The target is the small subunit of molybdopterin converting factor from Actinomycetes, possibly one domain of it: MAEPGPVSGPRVVVVTLRYYAAARAAAGVDSEKVELPAPATVADALAVGVHRHGDVLERVLRRCSYLLGEVAVHTAATAVTDGDAIDVLPPFAGG

The starting nanobody, numbered sequentially along its chain: EVQLVESGGGVVQPGGSLRLSCVASRILLMLRIMAWYRQTPGNQRDWLATINTGGGTDYADSVKGRFTVSRDNAKNTVYLQMNSLRPEDTALYYCRDVVPKYWGQGTLVTVSS

All structures and outcomes here are computed rather than measured, with each replacement's effect inferred from a predicted interface.

## Variant 1: T50Y

The binder's T50, in CDR2, rests against target P37. Replacing it with tyrosine is predicted to diminish binding, so the starting design stays. No reliable pose emerges, possibly because the ring needs more room than this site offers.

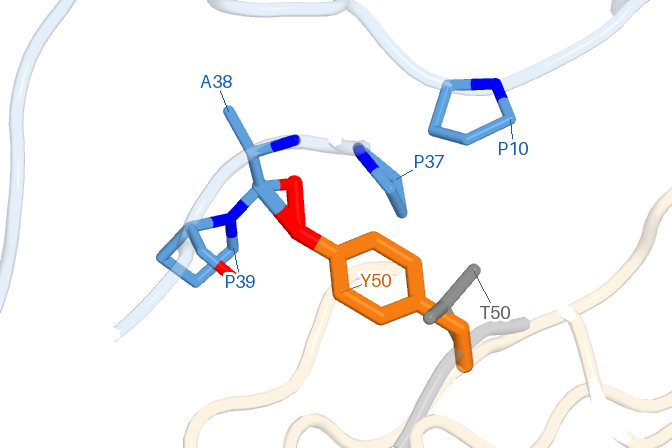
T50Y near target P10, P37, A38 and P39, with the old side chain gray, the new one orange and target residues blue. Throughout, dashed lines are the polar contacts of just the one model drawn; the text counts only contacts that most of the models share.

## Variant 2: L29R

L29 in CDR1 has no consistent contact with the target. With arginine there, computed binding goes up, and this becomes the best design so far. R29 grazes target E58, and binder I33 gains a contact with target L36. Attraction between opposite charges is a plausible reason, though the direct contact is light.

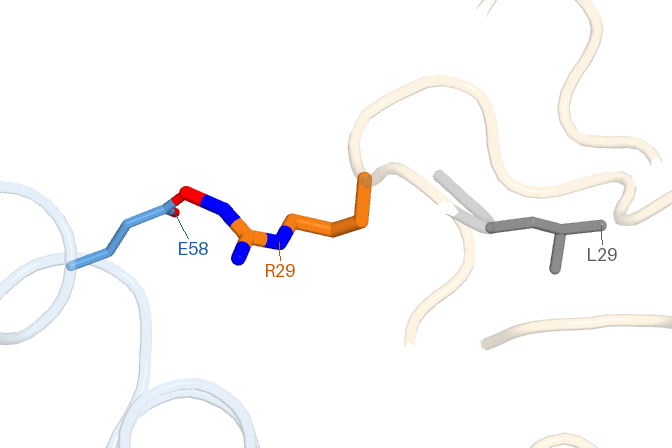
L29R near target E58, with the old binder laid onto the new pose.

## Variant 3: V99T

V99 in CDR3 lies against target V48 and H51. The threonine variant underperforms in silico and is dropped. T99 keeps both contacts, while binder I33 loses target L36. Since the two side chains have similar shapes, the likely cost is placing a hydroxyl against a largely nonpolar patch of helix.

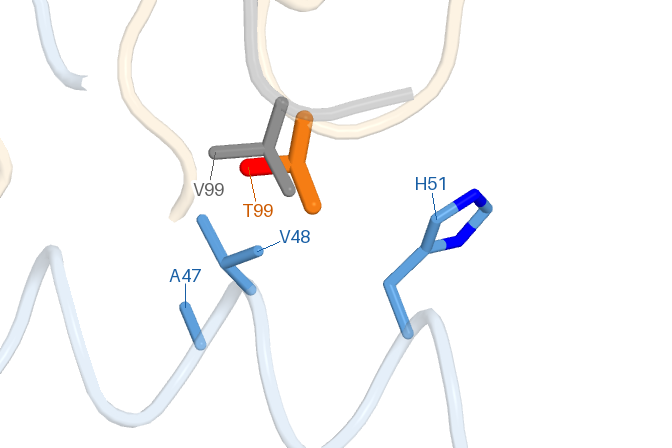
V99T beside target A47, V48 and H51.

## Variant 4: V98T and Y102W

These CDR3 replacements alter V98, which contacts target P37, and Y102, which only brushes target H51. Computed binding is about the same, and neither is kept. T98 still meets P37, while W102 has no consistent partner. Both positions may be tolerant, although opposing effects could also cancel.

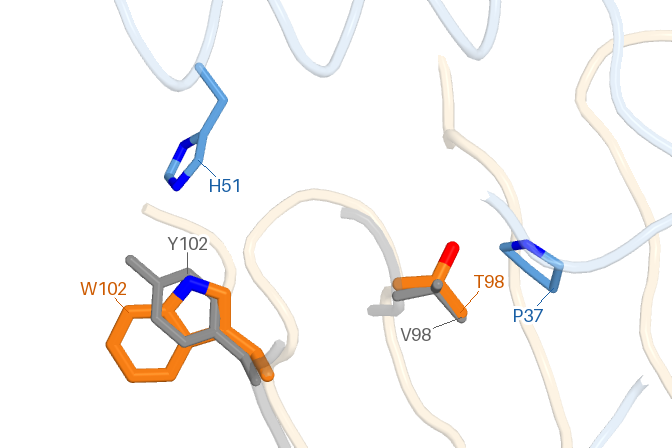
V98T and Y102W with target P37 and H51.

## Variant 5: I33R

I33 in CDR1 sits against target L36, P37 and D44. Arginine here is strongly disfavored by the calculation, and isoleucine stays. The binder can no longer be placed with confidence. Despite the nearby acid, a long, charged side chain probably fits poorly in this part of the interface.

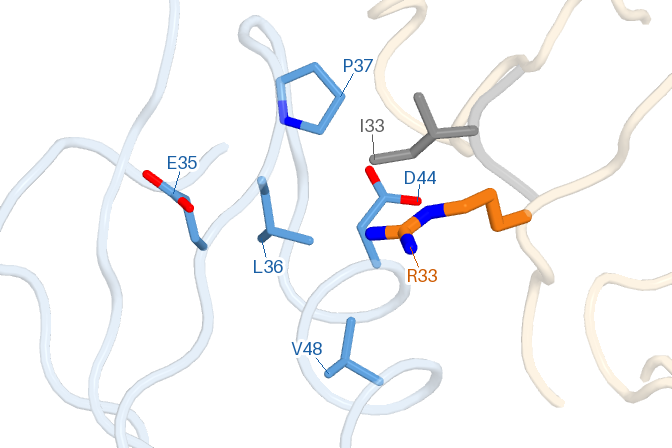
I33R among target E35, L36, P37, D44 and V48.

## Variant 6: D58L

D58 in CDR2 lightly touches target A38 and P39 in the best design so far. Computed binding goes down sharply with leucine, which is discarded. There is no dependable pose to interpret, but D58 forms a salt bridge with target R11 in the starting model, so losing the charge may matter.

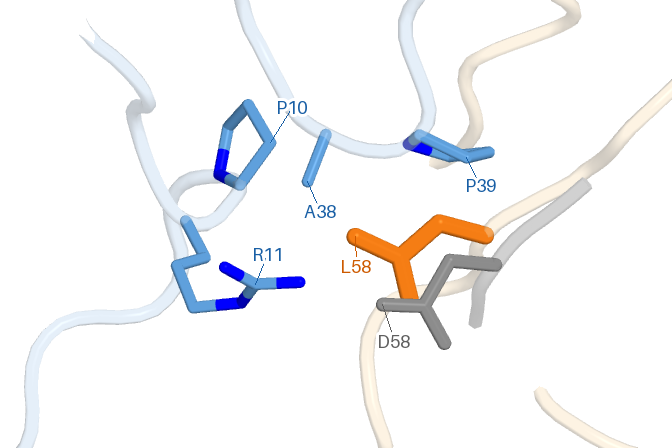
D58L near target P10, R11, A38 and P39.

## Variant 7: N52L

N52 in CDR2 leans on target P39 and hydrogen-bonds to its backbone. Leucine is expected to hurt binding greatly, so asparagine remains. The resulting pose is uncertain. Leucine is similar in size but has no side-chain hydrogen-bond donor, which suggests that the amide helps position this loop.

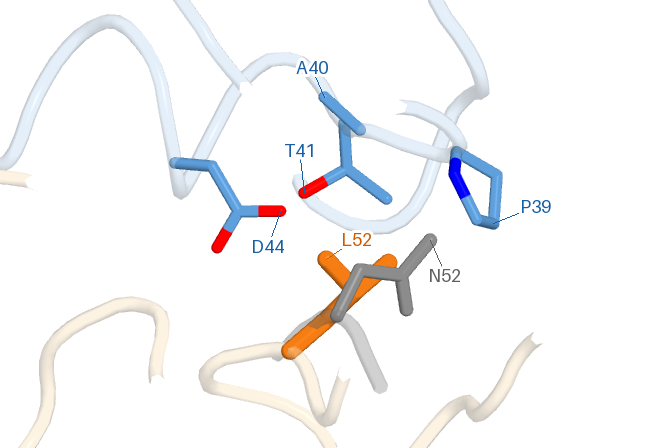
N52L beside target P39, A40, T41 and D44.

## Variant 8: G56P

G56 in CDR2 makes a glancing contact with target P39. Proline is predicted to diminish binding and is not retained. The glancing contact persists, but binder T50 loses its packing against target P37. Proline's restricted backbone may disturb a loop shape that glycine allows.

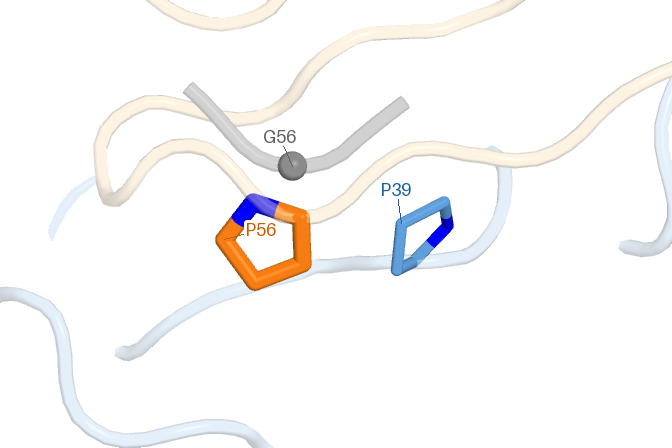
G56P next to target P39.

## Variant 9: T53S

T53 in CDR2 hydrogen-bonds to target T41 and D44, presses against D44, and also bonds to it through the binder's backbone. Serine outperforms it in silico and joins R29 in the best design so far. All these hydrogen bonds survive, while the packing on D44 goes, as do the contacts of binder I33 with target L36 and binder P100 with target H51. Removing the methyl group may let the hydroxyl settle more comfortably.

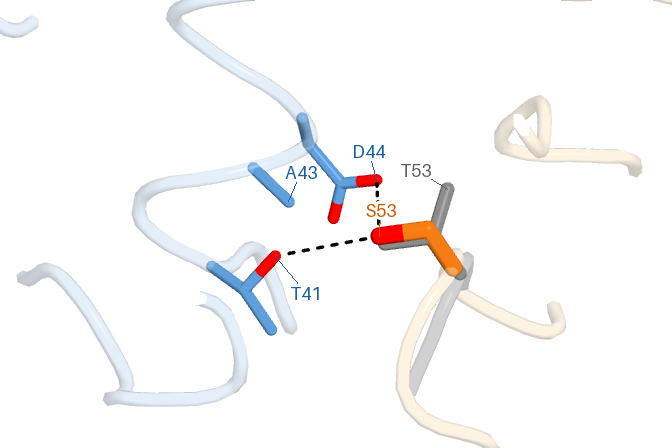
T53S with target T41, A43 and D44.

## Variant 10: M30F and S53T

Phenylalanine replaces CDR1's M30, which lies on target A47 and V50, and threonine replaces S53, the partner of target T41 and D44. The pair is disfavored by the calculation and set aside. F30 finds no stable contact, and T53 bonds to D44 but not T41. Binder R29 also loses a salt bridge with target D55. Flexible methionine may suit the helix better than a rigid ring, but undoing T53S could itself explain the decline.

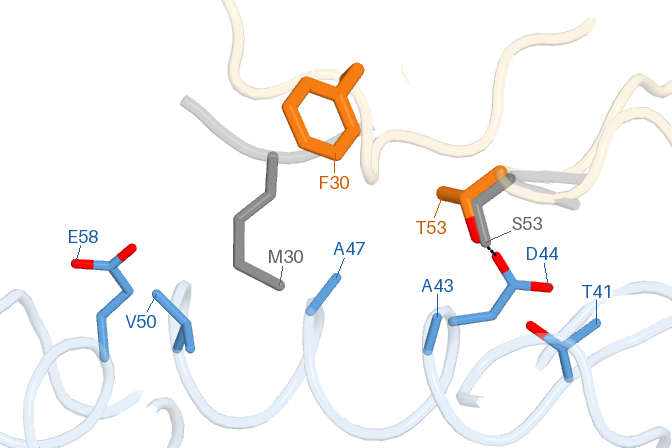
M30F and S53T with target T41, D44, A47 and V50.

## Variant 11: S53K

Lysine replaces binder S53, whose hydrogen bonds reach target T41 and D44. Computed binding goes down steeply, so serine stays. No trustworthy pose results. Although lysine complements the charge of D44, it is probably too long for a site that suits a small hydroxyl.

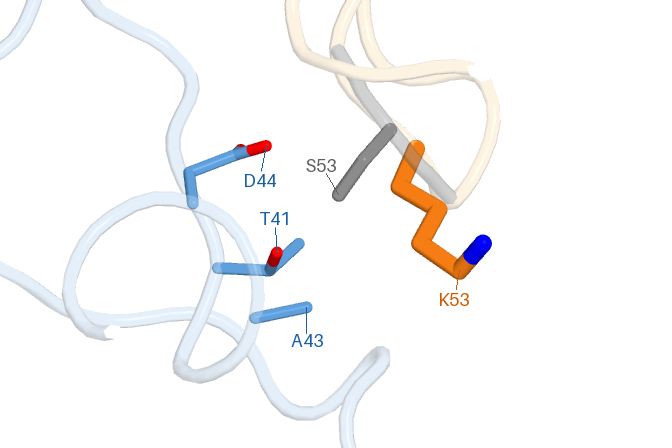
S53K near target T41, A43 and D44.

## Variant 12: T50W and G54H

These CDR2 replacements enlarge T50, which contacts target P37, and G54, which skims target T41 and A77. Together they are expected to hurt binding severely, and both are dropped. W50 reaches target P10 as well as P37, and H54 rests on A77. The added bulk may strain the fit, in line with T50Y, but the blame cannot be assigned to either one.

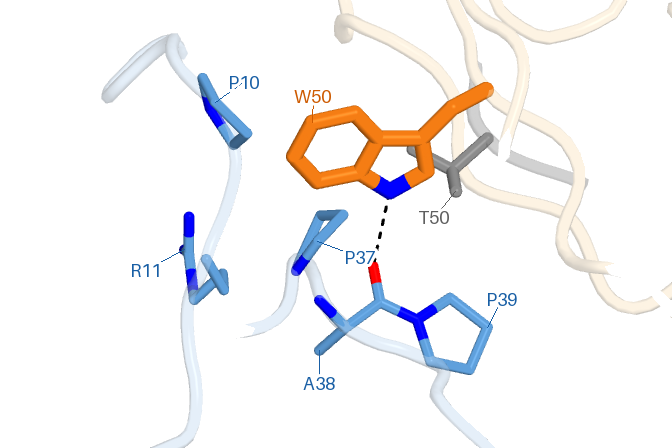
T50W among target P10, R11, P37, A38 and P39.

## Variant 13: I33P

Binder I33 now contacts target P37 and D44. Proline is predicted to boost binding and is carried forward. P33 touches only D44, while binder V99 gains target A47 and binder P100 regains target H51. The salt bridge from binder R29 to target D55 is lost. A compact, rigid residue may let CDR3 settle against the helix, which would also fit the poor result with arginine.

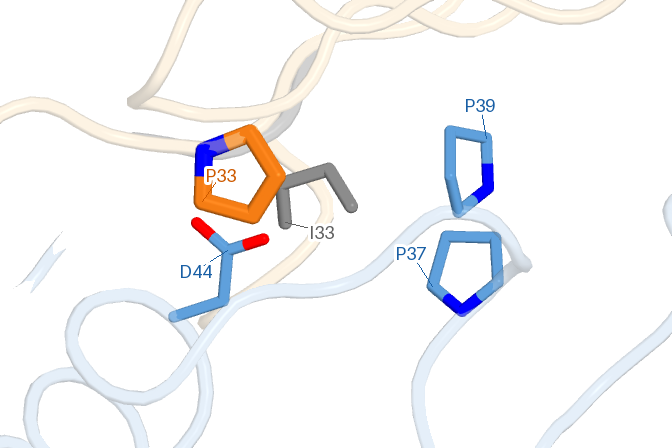
I33P with target P37, P39 and D44.

## Variant 14: D58M

Methionine replaces binder D58, which only brushes target A38 and P39. The variant underperforms in silico, so aspartate remains. M58 packs more fully against both residues, but this apparently does not make up for the lost carboxylate. As with leucine, the missing attraction to target R11 is a possible cause.

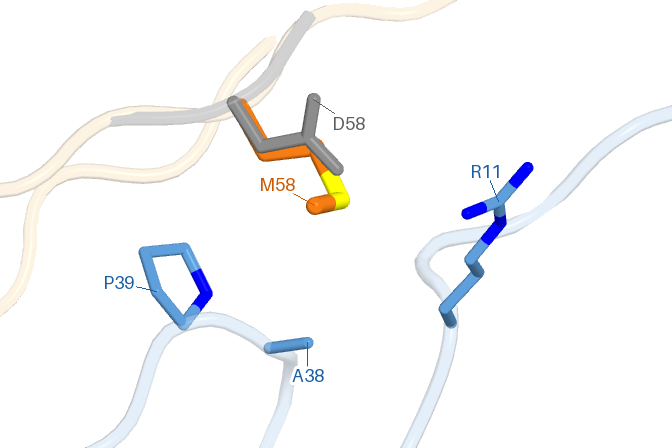
D58M near target R11, A38 and P39.

## Variant 15: V98M and P100I

These replacements fall in CDR3, where V98 meets target P37 and P100 meets target H51. The pair is favored by the calculation and enters the best design so far. M98 and I100 keep the same partners, so the contacts alone do not explain the gain. Larger nonpolar side chains may fill the space better, but neither can be credited separately.

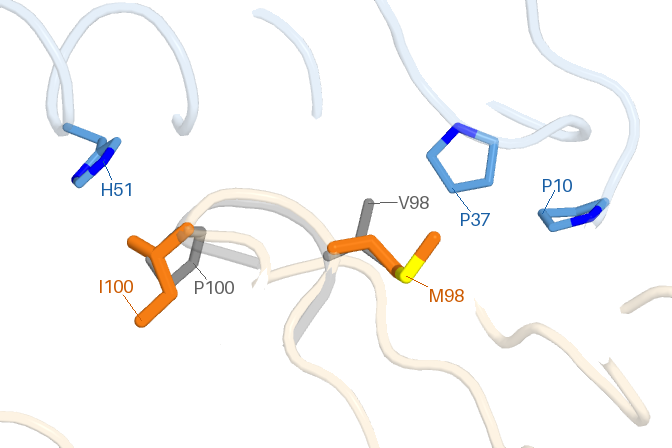
V98M and P100I with target P10, P37 and H51.

## Variant 16: N52L

In the updated binder, N52 still rests on target P39 and bonds to its backbone. Leucine is again predicted to diminish binding greatly and is rejected. L52 contacts target P37 and P39 without the hydrogen bond, and the pose shifts. Binder P33 gains target P37, but binder R29 loses target R62 and binder M30 loses target L46 and V50. This supports the idea that the amide holds the binder in register.

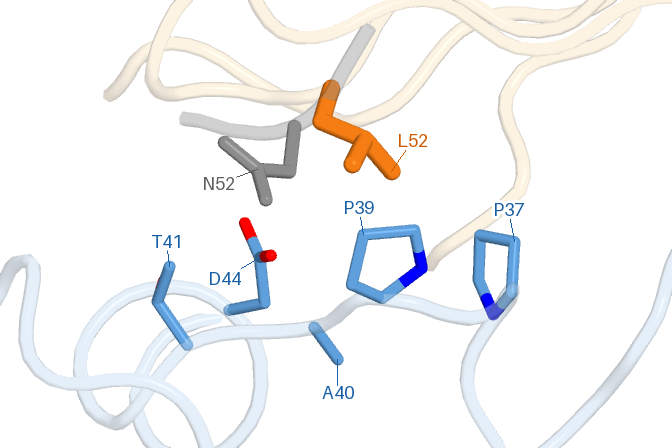
N52L among target P37, P39, A40, T41 and D44.

## Variant 17: T57N

T57 in CDR2 has only marginal contact with target P39. Asparagine leaves computed binding essentially unchanged and is not adopted. N57 stays equally peripheral, which may explain the tolerance. Binder R29 loses its salt bridge with target E58 and its packing against target R62 at no evident cost.

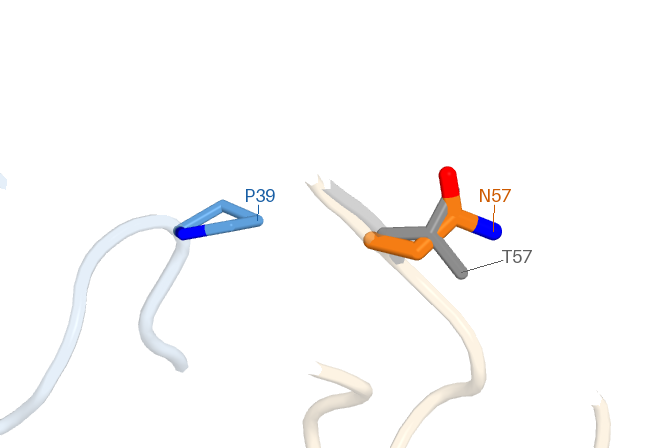
T57N next to target P39.

## The resulting design

The best design overall comes from variant 15 and carries L29R, I33P, T53S, V98M and P100I. It far outperforms the starting design in silico, and its interface is predicted with confidence.

Its sequence: EVQLVESGGGVVQPGGSLRLSCVASRILRMLRPMAWYRQTPGNQRDWLATINSGGGTDYADSVKGRFTVSRDNAKNTVYLQMNSLRPEDTALYYCRDMVIKYWGQGTLVTVSS

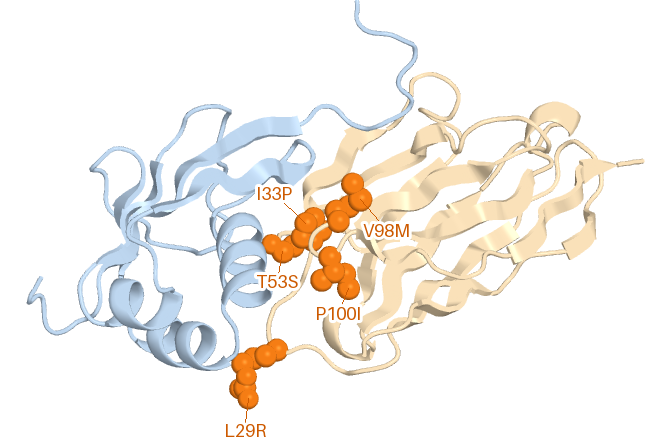
The final complex, with the target pale blue, the binder pale orange and the side chains that differ from the start as orange spheres.

## What the target wants

The predictions favor a compact, polar CDR2. Binder N52 bonds to the backbone of target P39, S53 bonds to target T41 and D44, and D58 forms a salt bridge with target R11. Nearby, they favor small binder residues: P33 against target D44, T50 against target P37, and glycine over proline at 56.

Around this center, nonpolar side chains are favored. Binder M30 covers target L46, A47 and V50, and binder V99 covers target A47, V48 and H51. Binder M98 and I100, favored as a pair, meet target P37 and H51 respectively. Arginine is preferred to leucine at binder position 29, near target E58, although its partners vary and target R62 brings a like charge close. Framework D46 and W47 contact the target loop from S8 to P10 but remain untested.

The calculations argue against long, positive side chains at binder positions 33 and 53, even with target D44 nearby. They also disfavor nonpolar replacements at 52 or 58, a hydroxyl at 99 and, probably, aromatic bulk at 50. Extra packing is not predicted to compensate for losing the amide at 52 or the carboxylate at 58.